Student: Which surface of the target does this binder cover?

Tutor: A mostly helical face, plus loop residues near the chain ends, of a carboxymuconolactone decarboxylase-like domain-containing protein from Gammaproteobacteria. Every structure and every effect on binding here is computed, not measured.

Student: The target sequence is: MSNNEDILAIAPKLNELTKDVLFGEIWERKQLAMKERSIITISALASLGRLEQLPYHIELARTNGINDEELAEIFTHLAFYAGWPAAVSAITRVSDTKA

The starting binder, a nanobody, is: EVQLLESGGGLVQPGGSLRLSCAASGFTFIPYMMSWVRQAPGKGPEWVSGILLSGTITYYADSVQGRFTISRDNSKNTLYLQMNSLRAEDTAVYYCARDAGGLYAPGSGVILILSRGQGTLVTVSS

A model of the two together, with the target as the first chain:
């Protein structure tokens, strides 16, 4: 059986909300800048151990103006709240995404 | 308007090679993960390969690992798929796709397609 299917074809409402609300509205709200939204997103993903989603969001964070020194500081800070293994795993993803 | 225009398909013998291109326009290319999806006659779509924003990190379906190479040129807004050692089972229409890669595990066998092109046919036959 192929594992390479568009799973959101099964969940069309979730697909609609993703495009229209998450990316089309929440990420564009002015109460926080894109840079700040990226910090929140990578912090949550790192703390929850969502390591497969981190590479994309680290690259997006760089597009939004977060440099590698700031990425390292963010995950260093998180070590004290989310634990060393979460922080080191996230830092490894920074190394994986370096051009 | 978003446009993804695939090219480079054709008829090739088993063991041969082809290079597919996808010209992107109507959107800012760099912040999107890009993927190739293929659909064989009579079958559902199958994710083939994906590439993150900078081009440094790539993902491949097990069925093409080691034979196909995805790349992107962000200065030309172009996505590529180099296909080597082609087999009959690679026969399909190949689609270029904008991918919402940050919402799932890239390479996990699922894809969220934001948009896709009309496709280019690749036929591998003796």
């Amino acid at each position: 059986m192929s594992n390479n299917e568009d799973i959101l074809a099964i969940a069309p409402k979730l697909n609609e909300l993703t495009k229209d609300v998450l990316f089309g509205e929440i990420w564009e709200r002015k109460q926080l800048a894109m840079k700040e939204r990226s910090i929140i997103t990578i912090s949550a993903l790192a703390s929850l151990g969502r390591l497969e989603q981190l590479p994309y969001h680290i690259e997006l964070a760089r597009t939004n103006g977060i440099n590698d020194e700031e990425l390292a500081e963010i995950f260093t800070h998180l070590a004290f709240y989310a634990g060393w293994p979460a922080a080191v795993s996230a830092i490894t993803r920074v190394s994986d995404t370096k051009a | 308007e978003v446009q993804l225009l695939e090219s480079g398909g054709g008829l090739v013998q088993p063991g041969g090679s082809l290079r597919l291109s996808c010209a992107a326009s109507g959107f800012t290319f760099i912040p999107y993960m890009m993927s190739w999806v293929r659909q064989a006659p009579g079958k559902g779509p199958e994710w083939v390969s994906g590439i993150l924003l900078s081009g440094t990190i790539t993902y491949y379906a097990d069925s093409v690992q080691g034979r196909f190479t995805i790349s992107r040129d962000n200065s030309k807004n172009t996505l590529y798929l180099q296909m080597n050692s082609l087999r009959a089972e690679d026969t399909a229409v190949y689609y270029c796709a904008r991918d919402a890669g940050g919402l799932y595990a890239p390479g996990s066998g699922v894809i969220l397609i934001l948009s896709r092109g009309q496709g280019t046919l690749v036929t591998v036959s003796s």

Numbering runs sequentially along each chain, without an antibody scheme. Do Pro31Arg and Leu114Ile make the nanobody a weaker binder?

Tutor: No, a stronger one is predicted, and this becomes the running best. In CDR1, Pro31 only grazes target Tyr56. Arginine forms a salt bridge with target Glu28, lies against Met34 and Leu60, and makes a backbone hydrogen bond to Tyr56. Its long stem and charged tip suit a greasy patch beside an acid. In CDR3, Ile114 gains packing against target Lys19 and Phe23, so either mutation could be responsible.

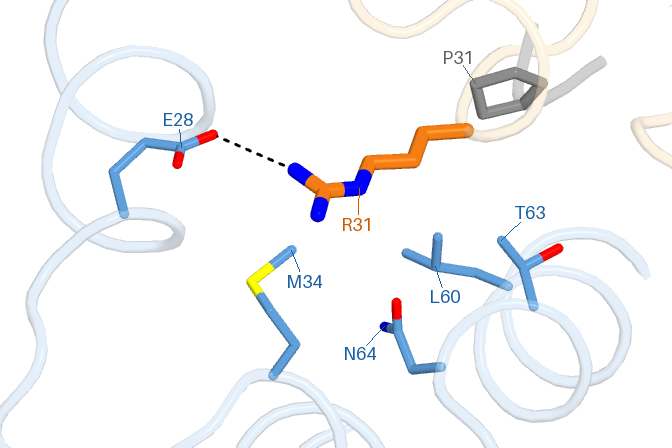
Pro31Arg near target Glu28, Met34 and Leu60, with the old side chain gray, the new one orange and target residues blue. Dashes in these pictures mark polar contacts in a single prediction; only those that persist from model to model count as bonds in the text.

Student: Briefly, what is the expected effect of Arg31Glu with Gly109Arg?

Tutor: Greatly diminished binding, with no reliable pose. Glutamate would put a negative charge beside target Glu28, plausibly turning attraction into repulsion. Arg109 may also crowd the target's N-terminal loop, which the glycine just skims.

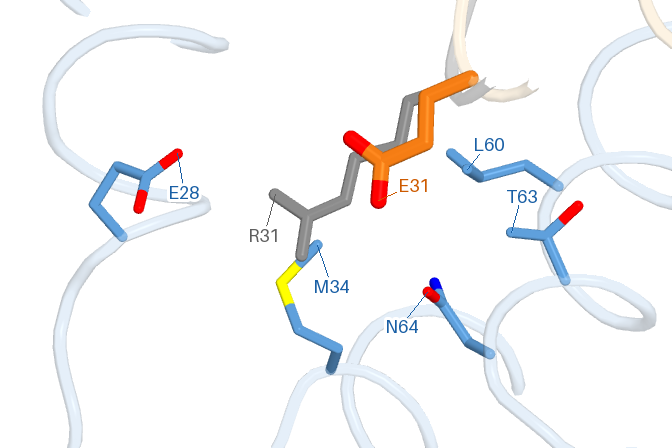
Arg31Glu beside target Glu28, Met34 and Leu60.

Student: Is the Tyr32Gln, Asp99Tyr variant a poorer binder than the running best?

Tutor: Yes, it is predicted to be poorer. Glutamine removes the ring resting on target Phe23, while tyrosine adds bulk where Asp99 brushes target Tyr56. Either could hurt, but the variant's placement is too uncertain to tell.

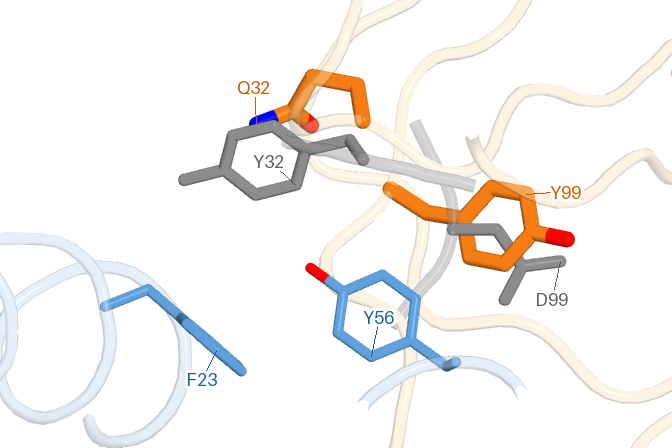
Tyr32Gln and Asp99Tyr with target Phe23 and Tyr56.

Student: Give a verdict on Arg31Gly with Ser54Arg: tighter, looser or the same?

Tutor: Much looser in the prediction, with no dependable pose. Glycine cannot supply Arg31's salt bridge or packing. In CDR2, Ser54 hydrogen-bonds to target Glu59, and arginine, despite its complementary charge, may be too long to keep that geometry.

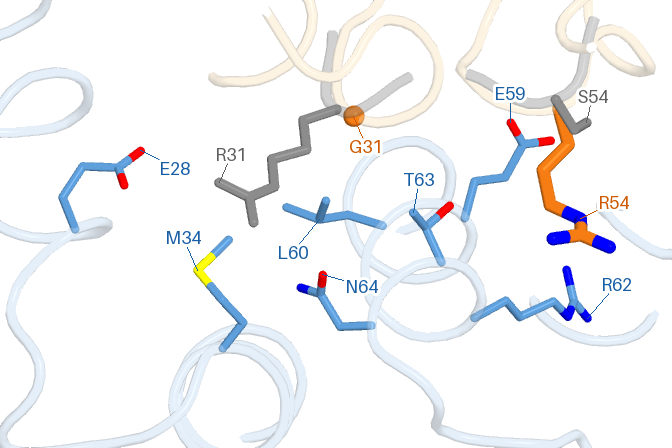
Arg31Gly and Ser54Arg with target Glu28, Met34, Glu59 and Leu60.

Student: Any binding penalty from Leu52Lys with Val110Asp?

Tutor: Yes, a large predicted one. Leu52 sits against target Pro55 and Glu59, and Val110 against target Ile7. The new contacts are unresolved, but both mutations put charges at packing sites, where shedding water is probably costly.

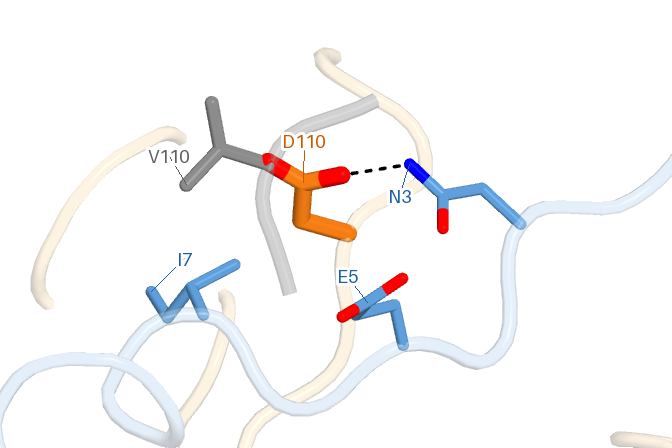
Val110Asp near target Asn3, Glu5 and Ile7.

Student: Do Ile30Thr and Gly109Tyr weaken binding?

Tutor: Yes, weaker binding is predicted, without a clear pose. Threonine offers less nonpolar surface where Ile30 meets target Thr63, and a ring replacing Gly109 may not fit beside the target's N-terminal loop.

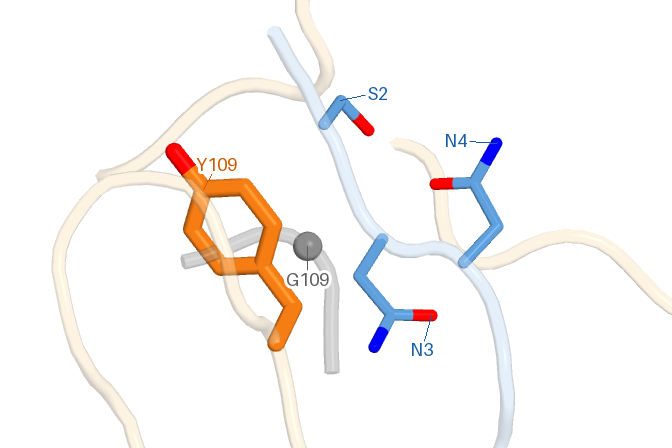
Gly109Tyr beside target Ser2, Asn3 and Asn4.

Student: What should I expect from Leu53Ala with Ile113Lys?

Tutor: Binding is expected to fall sharply. Leu53 nestles among target Tyr56, Glu59 and Leu60, a space alanine probably cannot fill. Lysine adds charge where Ile113 lightly touches target Asp6 and Asn15. No trustworthy pose emerges, and neither mutation is isolated.

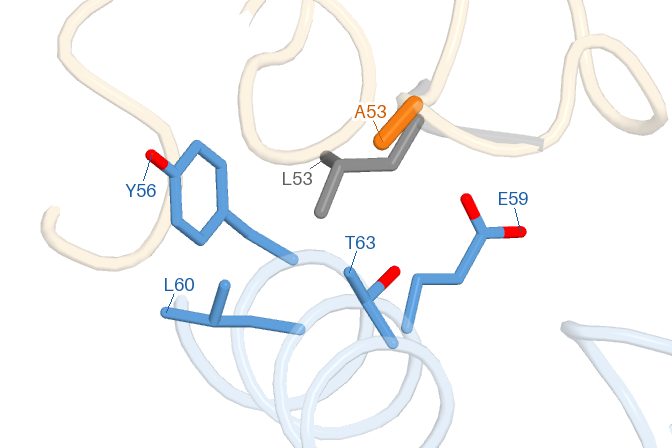
Leu53Ala, laid onto the earlier design's pose, with target Tyr56, Glu59 and Leu60.

Student: Is the Met33Phe, Tyr104Asn variant poorer than the running best?

Tutor: Yes, far poorer as modelled. Flexible Met33 lies against target Tyr56, where a rigid ring may fit badly. Tyr104 makes a backbone hydrogen bond to target Gln53, which asparagine could in principle keep. Without a reliable new pose, the contacts leave the cause open.

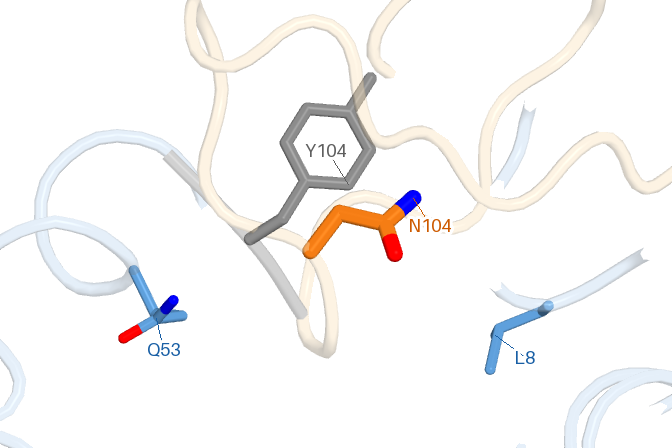
Tyr104Asn with target Leu8 and Gln53.

Student: Gly102Leu with Ile114Thr: tighter, looser or the same?

Tutor: Looser, by prediction, and uncertainly placed. Gly102 lies close to target Gln53, Tyr56 and His57, perhaps leaving little room for leucine. Threonine also shrinks the nonpolar surface that Ile114 offers target Lys19 and Phe23.

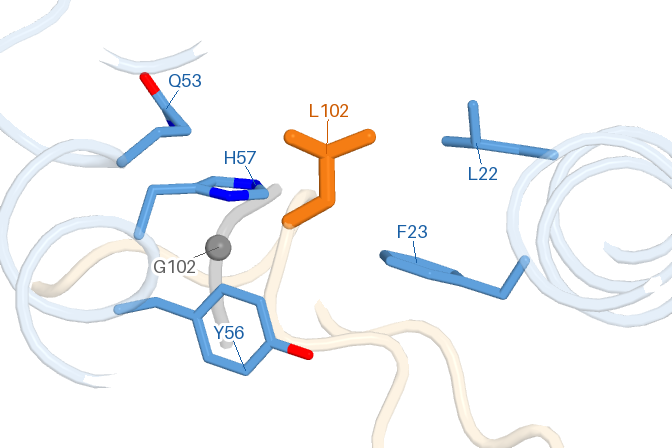
Gly102Leu among target Phe23, Gln53, Tyr56 and His57.

Student: Any penalty from Gly102His with Pro106Glu?

Tutor: Yes, a computed penalty, with no settled pose. Histidine may crowd the same spot. Pro106 rests on target Glu52, so glutamate could bring like charges together while making CDR3 less rigid.

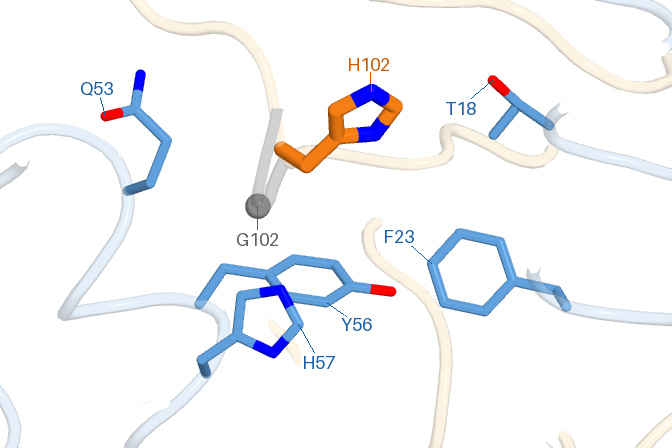
Gly102His among target Phe23, Gln53, Tyr56 and His57.

Student: Do Ile113Tyr and Ile114Leu make a weaker binder?

Tutor: No, a stronger one in the prediction, and the new running best. Position 113 trades faint contact with target Asp6 and Asn15 for faint contact with Glu5 and Lys19. The restored Leu114 meets target Lys19 and Phe23 as isoleucine does, and binder Ala100 now reaches that phenylalanine too. These small shifts do not clearly explain the gain.

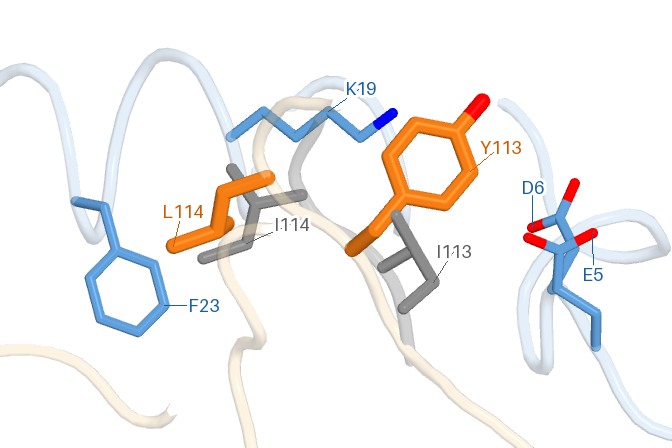
Ile113Tyr and Ile114Leu with target Glu5, Asp6, Lys19 and Phe23.

Student: What is the expected effect of Arg31Gly with Ala100Ser?

Tutor: Binding is expected to diminish. Gly31 keeps the backbone hydrogen bond to target Tyr56 but loses the packing on Met34 and Leu60. The running best shows no salt bridge at binder position 31, so arginine's stem may matter in itself. However, Ser100 also loosens contact with target Phe23, and other CDR3 contacts shift.

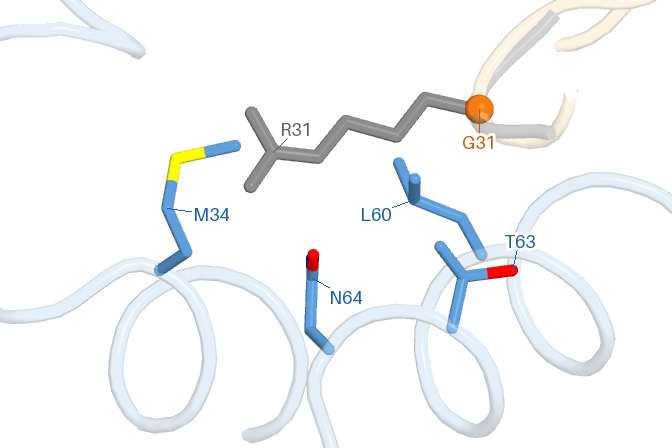
Arg31Gly near target Met34 and Leu60.

Student: Is the Ile30Thr, Pro106Arg variant a poorer binder?

Tutor: Yes, poorer as computed. Thr30 scarcely reaches target Thr63, which isoleucine leans on. Arg106, like proline here, only grazes target Glu52 and forms no salt bridge. Binder Ala100 and Leu103 also lose their packing at the target's Leu22 and Phe23 patch, which may contribute.

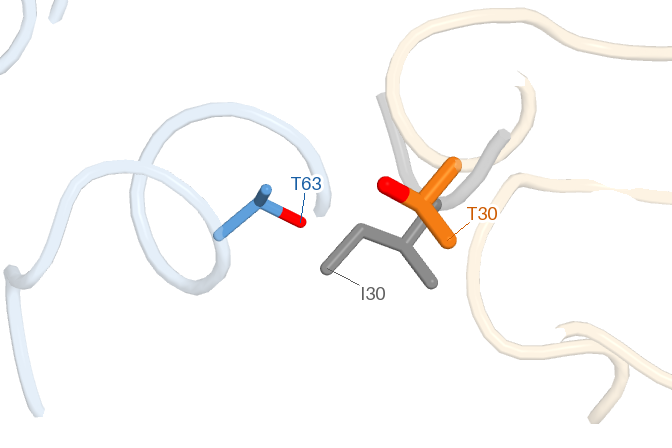
Ile30Thr beside target Thr63.

Student: Your verdict on Gly102Met with Leu114Tyr?

Tutor: Far looser predicted binding, with no credible pose. In the running best, Gly102 makes a backbone hydrogen bond to target His57, which added bulk could disturb. Tyrosine may also be too large for leucine's place against target Lys19 and Phe23.

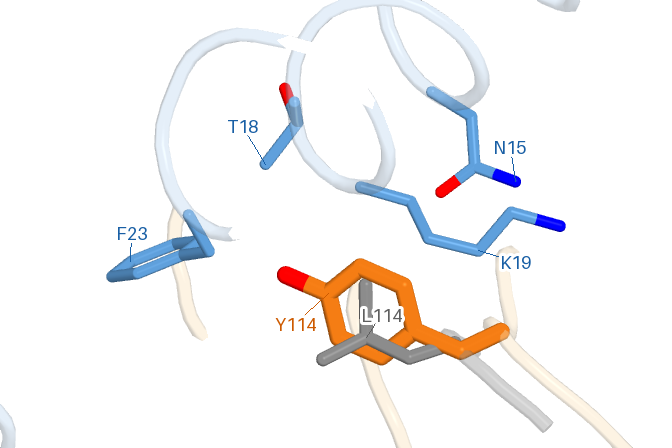
Leu114Tyr with target Asn15, Thr18, Lys19 and Phe23.

Student: Any penalty from Thr56Arg with Leu112Phe?

Tutor: None; it is a large predicted bonus, making this the running best. Binder Thr56 only skims the target, whereas arginine hydrogen-bonds to the backbone of target Lys98 and lies against Ala99. Leu112 contacts target Leu8 and Thr18, while the broader phenylalanine spans Ile7, Asn15 and Thr18. Binder Gly109 and Tyr113 gain backbone hydrogen bonds to target Glu5 and Asn15 respectively, though some packing elsewhere goes. Added reach and surface may both help, but their shares are unknown.

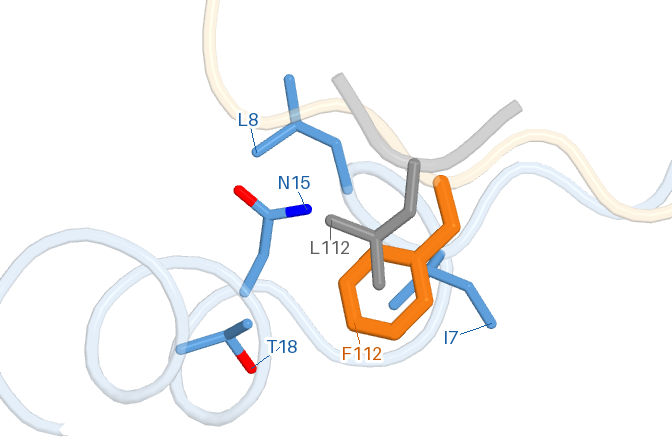
Leu112Phe with target Ile7, Leu8, Asn15 and Thr18.

Student: Do Gly102Thr and Phe112Met weaken binding?

Tutor: Yes, greatly, according to the prediction. Thr102 finds no steady partner where glycine makes light contact. Met112 keeps target Asn15 and Thr18 but loses Ile7. Binder Leu103 also comes off target Leu22 and Phe23, suggesting that a branched neighbour may distort the loop.

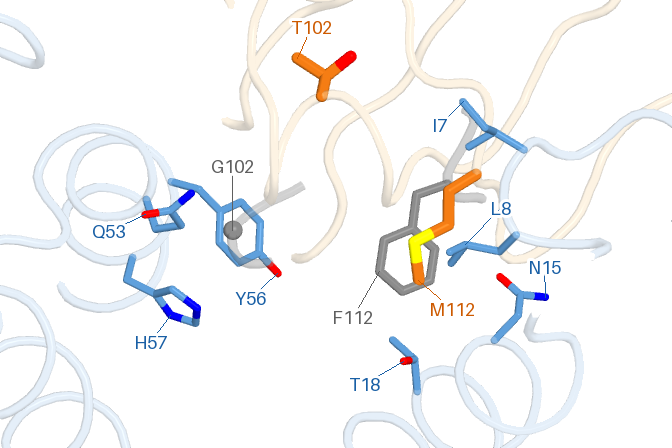
Gly102Thr and Phe112Met with target Ile7, Asn15, Thr18, Gln53, Tyr56 and His57.

Student: What is the expected effect of Tyr32Leu with Leu52Asp?

Tutor: Binding is expected to drop steeply. Leu32 loses tyrosine's contact with target Phe23. Asp52 gives up leucine's packing on target Pro55, Tyr56 and Glu59, merely brushing that glutamate. Repulsion may explain why binder Leu53 and Ser54 lose their backbone hydrogen bonds to it. Binder Arg31's salt bridge, present again in the running best, also goes.

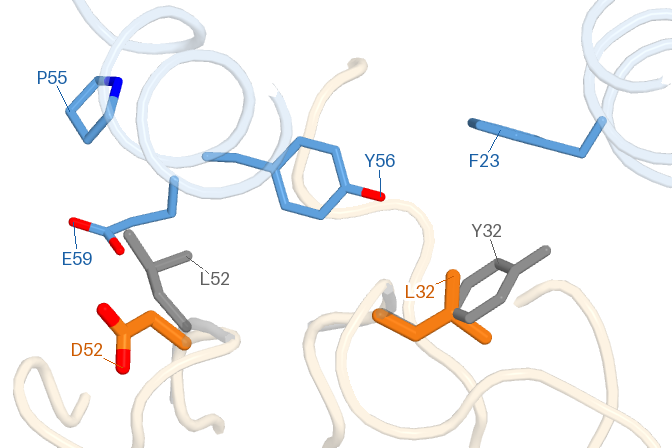
Tyr32Leu and Leu52Asp with target Phe23, Pro55, Tyr56 and Glu59.

Student: Which design is best overall?

Tutor: The one carrying Pro31Arg, Thr56Arg, Leu112Phe and Ile113Tyr, with position 114 back to leucine. It is predicted to bind far better than the start, with a confidently modelled interface. Its sequence is: EVQLLESGGGLVQPGGSLRLSCAASGFTFIRYMMSWVRQAPGKGPEWVSGILLSGRITYYADSVQGRFTISRDNSKNTLYLQMNSLRAEDTAVYYCARDAGGLYAPGSGVIFYLSRGQGTLVTVSS

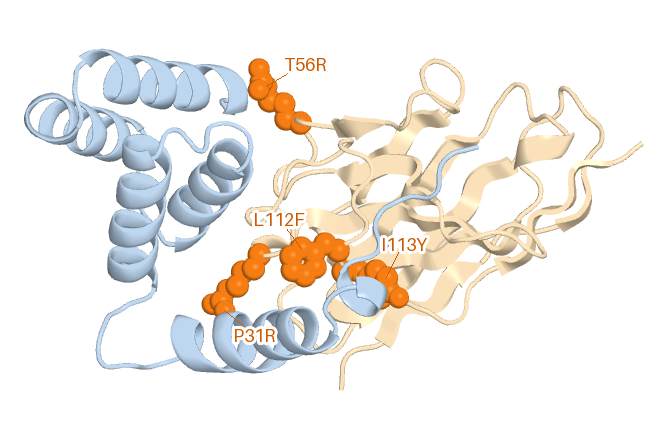
The whole final complex, with the target pale blue, the binder pale orange and side chains that differ from the start as orange spheres.

Student: So what does this target want from a binder?

Tutor: The mutations come in pairs, so each preference is an inference. In CDR1, the predictions favor Arg31, reaching across target Met34 and Leu60 to Glu28, flanked by nonpolar Ile30 and aromatic Tyr32. In CDR2, they favor leucines at 52 and 53 and a small hydrogen-bonding Ser54 around target Tyr56 and Glu59, with a long Arg56 reaching the target's C-terminus.

In CDR3, they favor leucines at 103 and 114 against target Phe23, aromatic Phe112 across target Ile7, Asn15 and Thr18, and backbone pairing from Gly109 and Ile111 to the target's N-terminal stretch.

They disfavor acids facing the target's glutamates, charged or shortened side chains at nonpolar packing sites, and replacing binder Gly102 or Gly109: every variant that adds a side chain at either position is predicted to bind worse.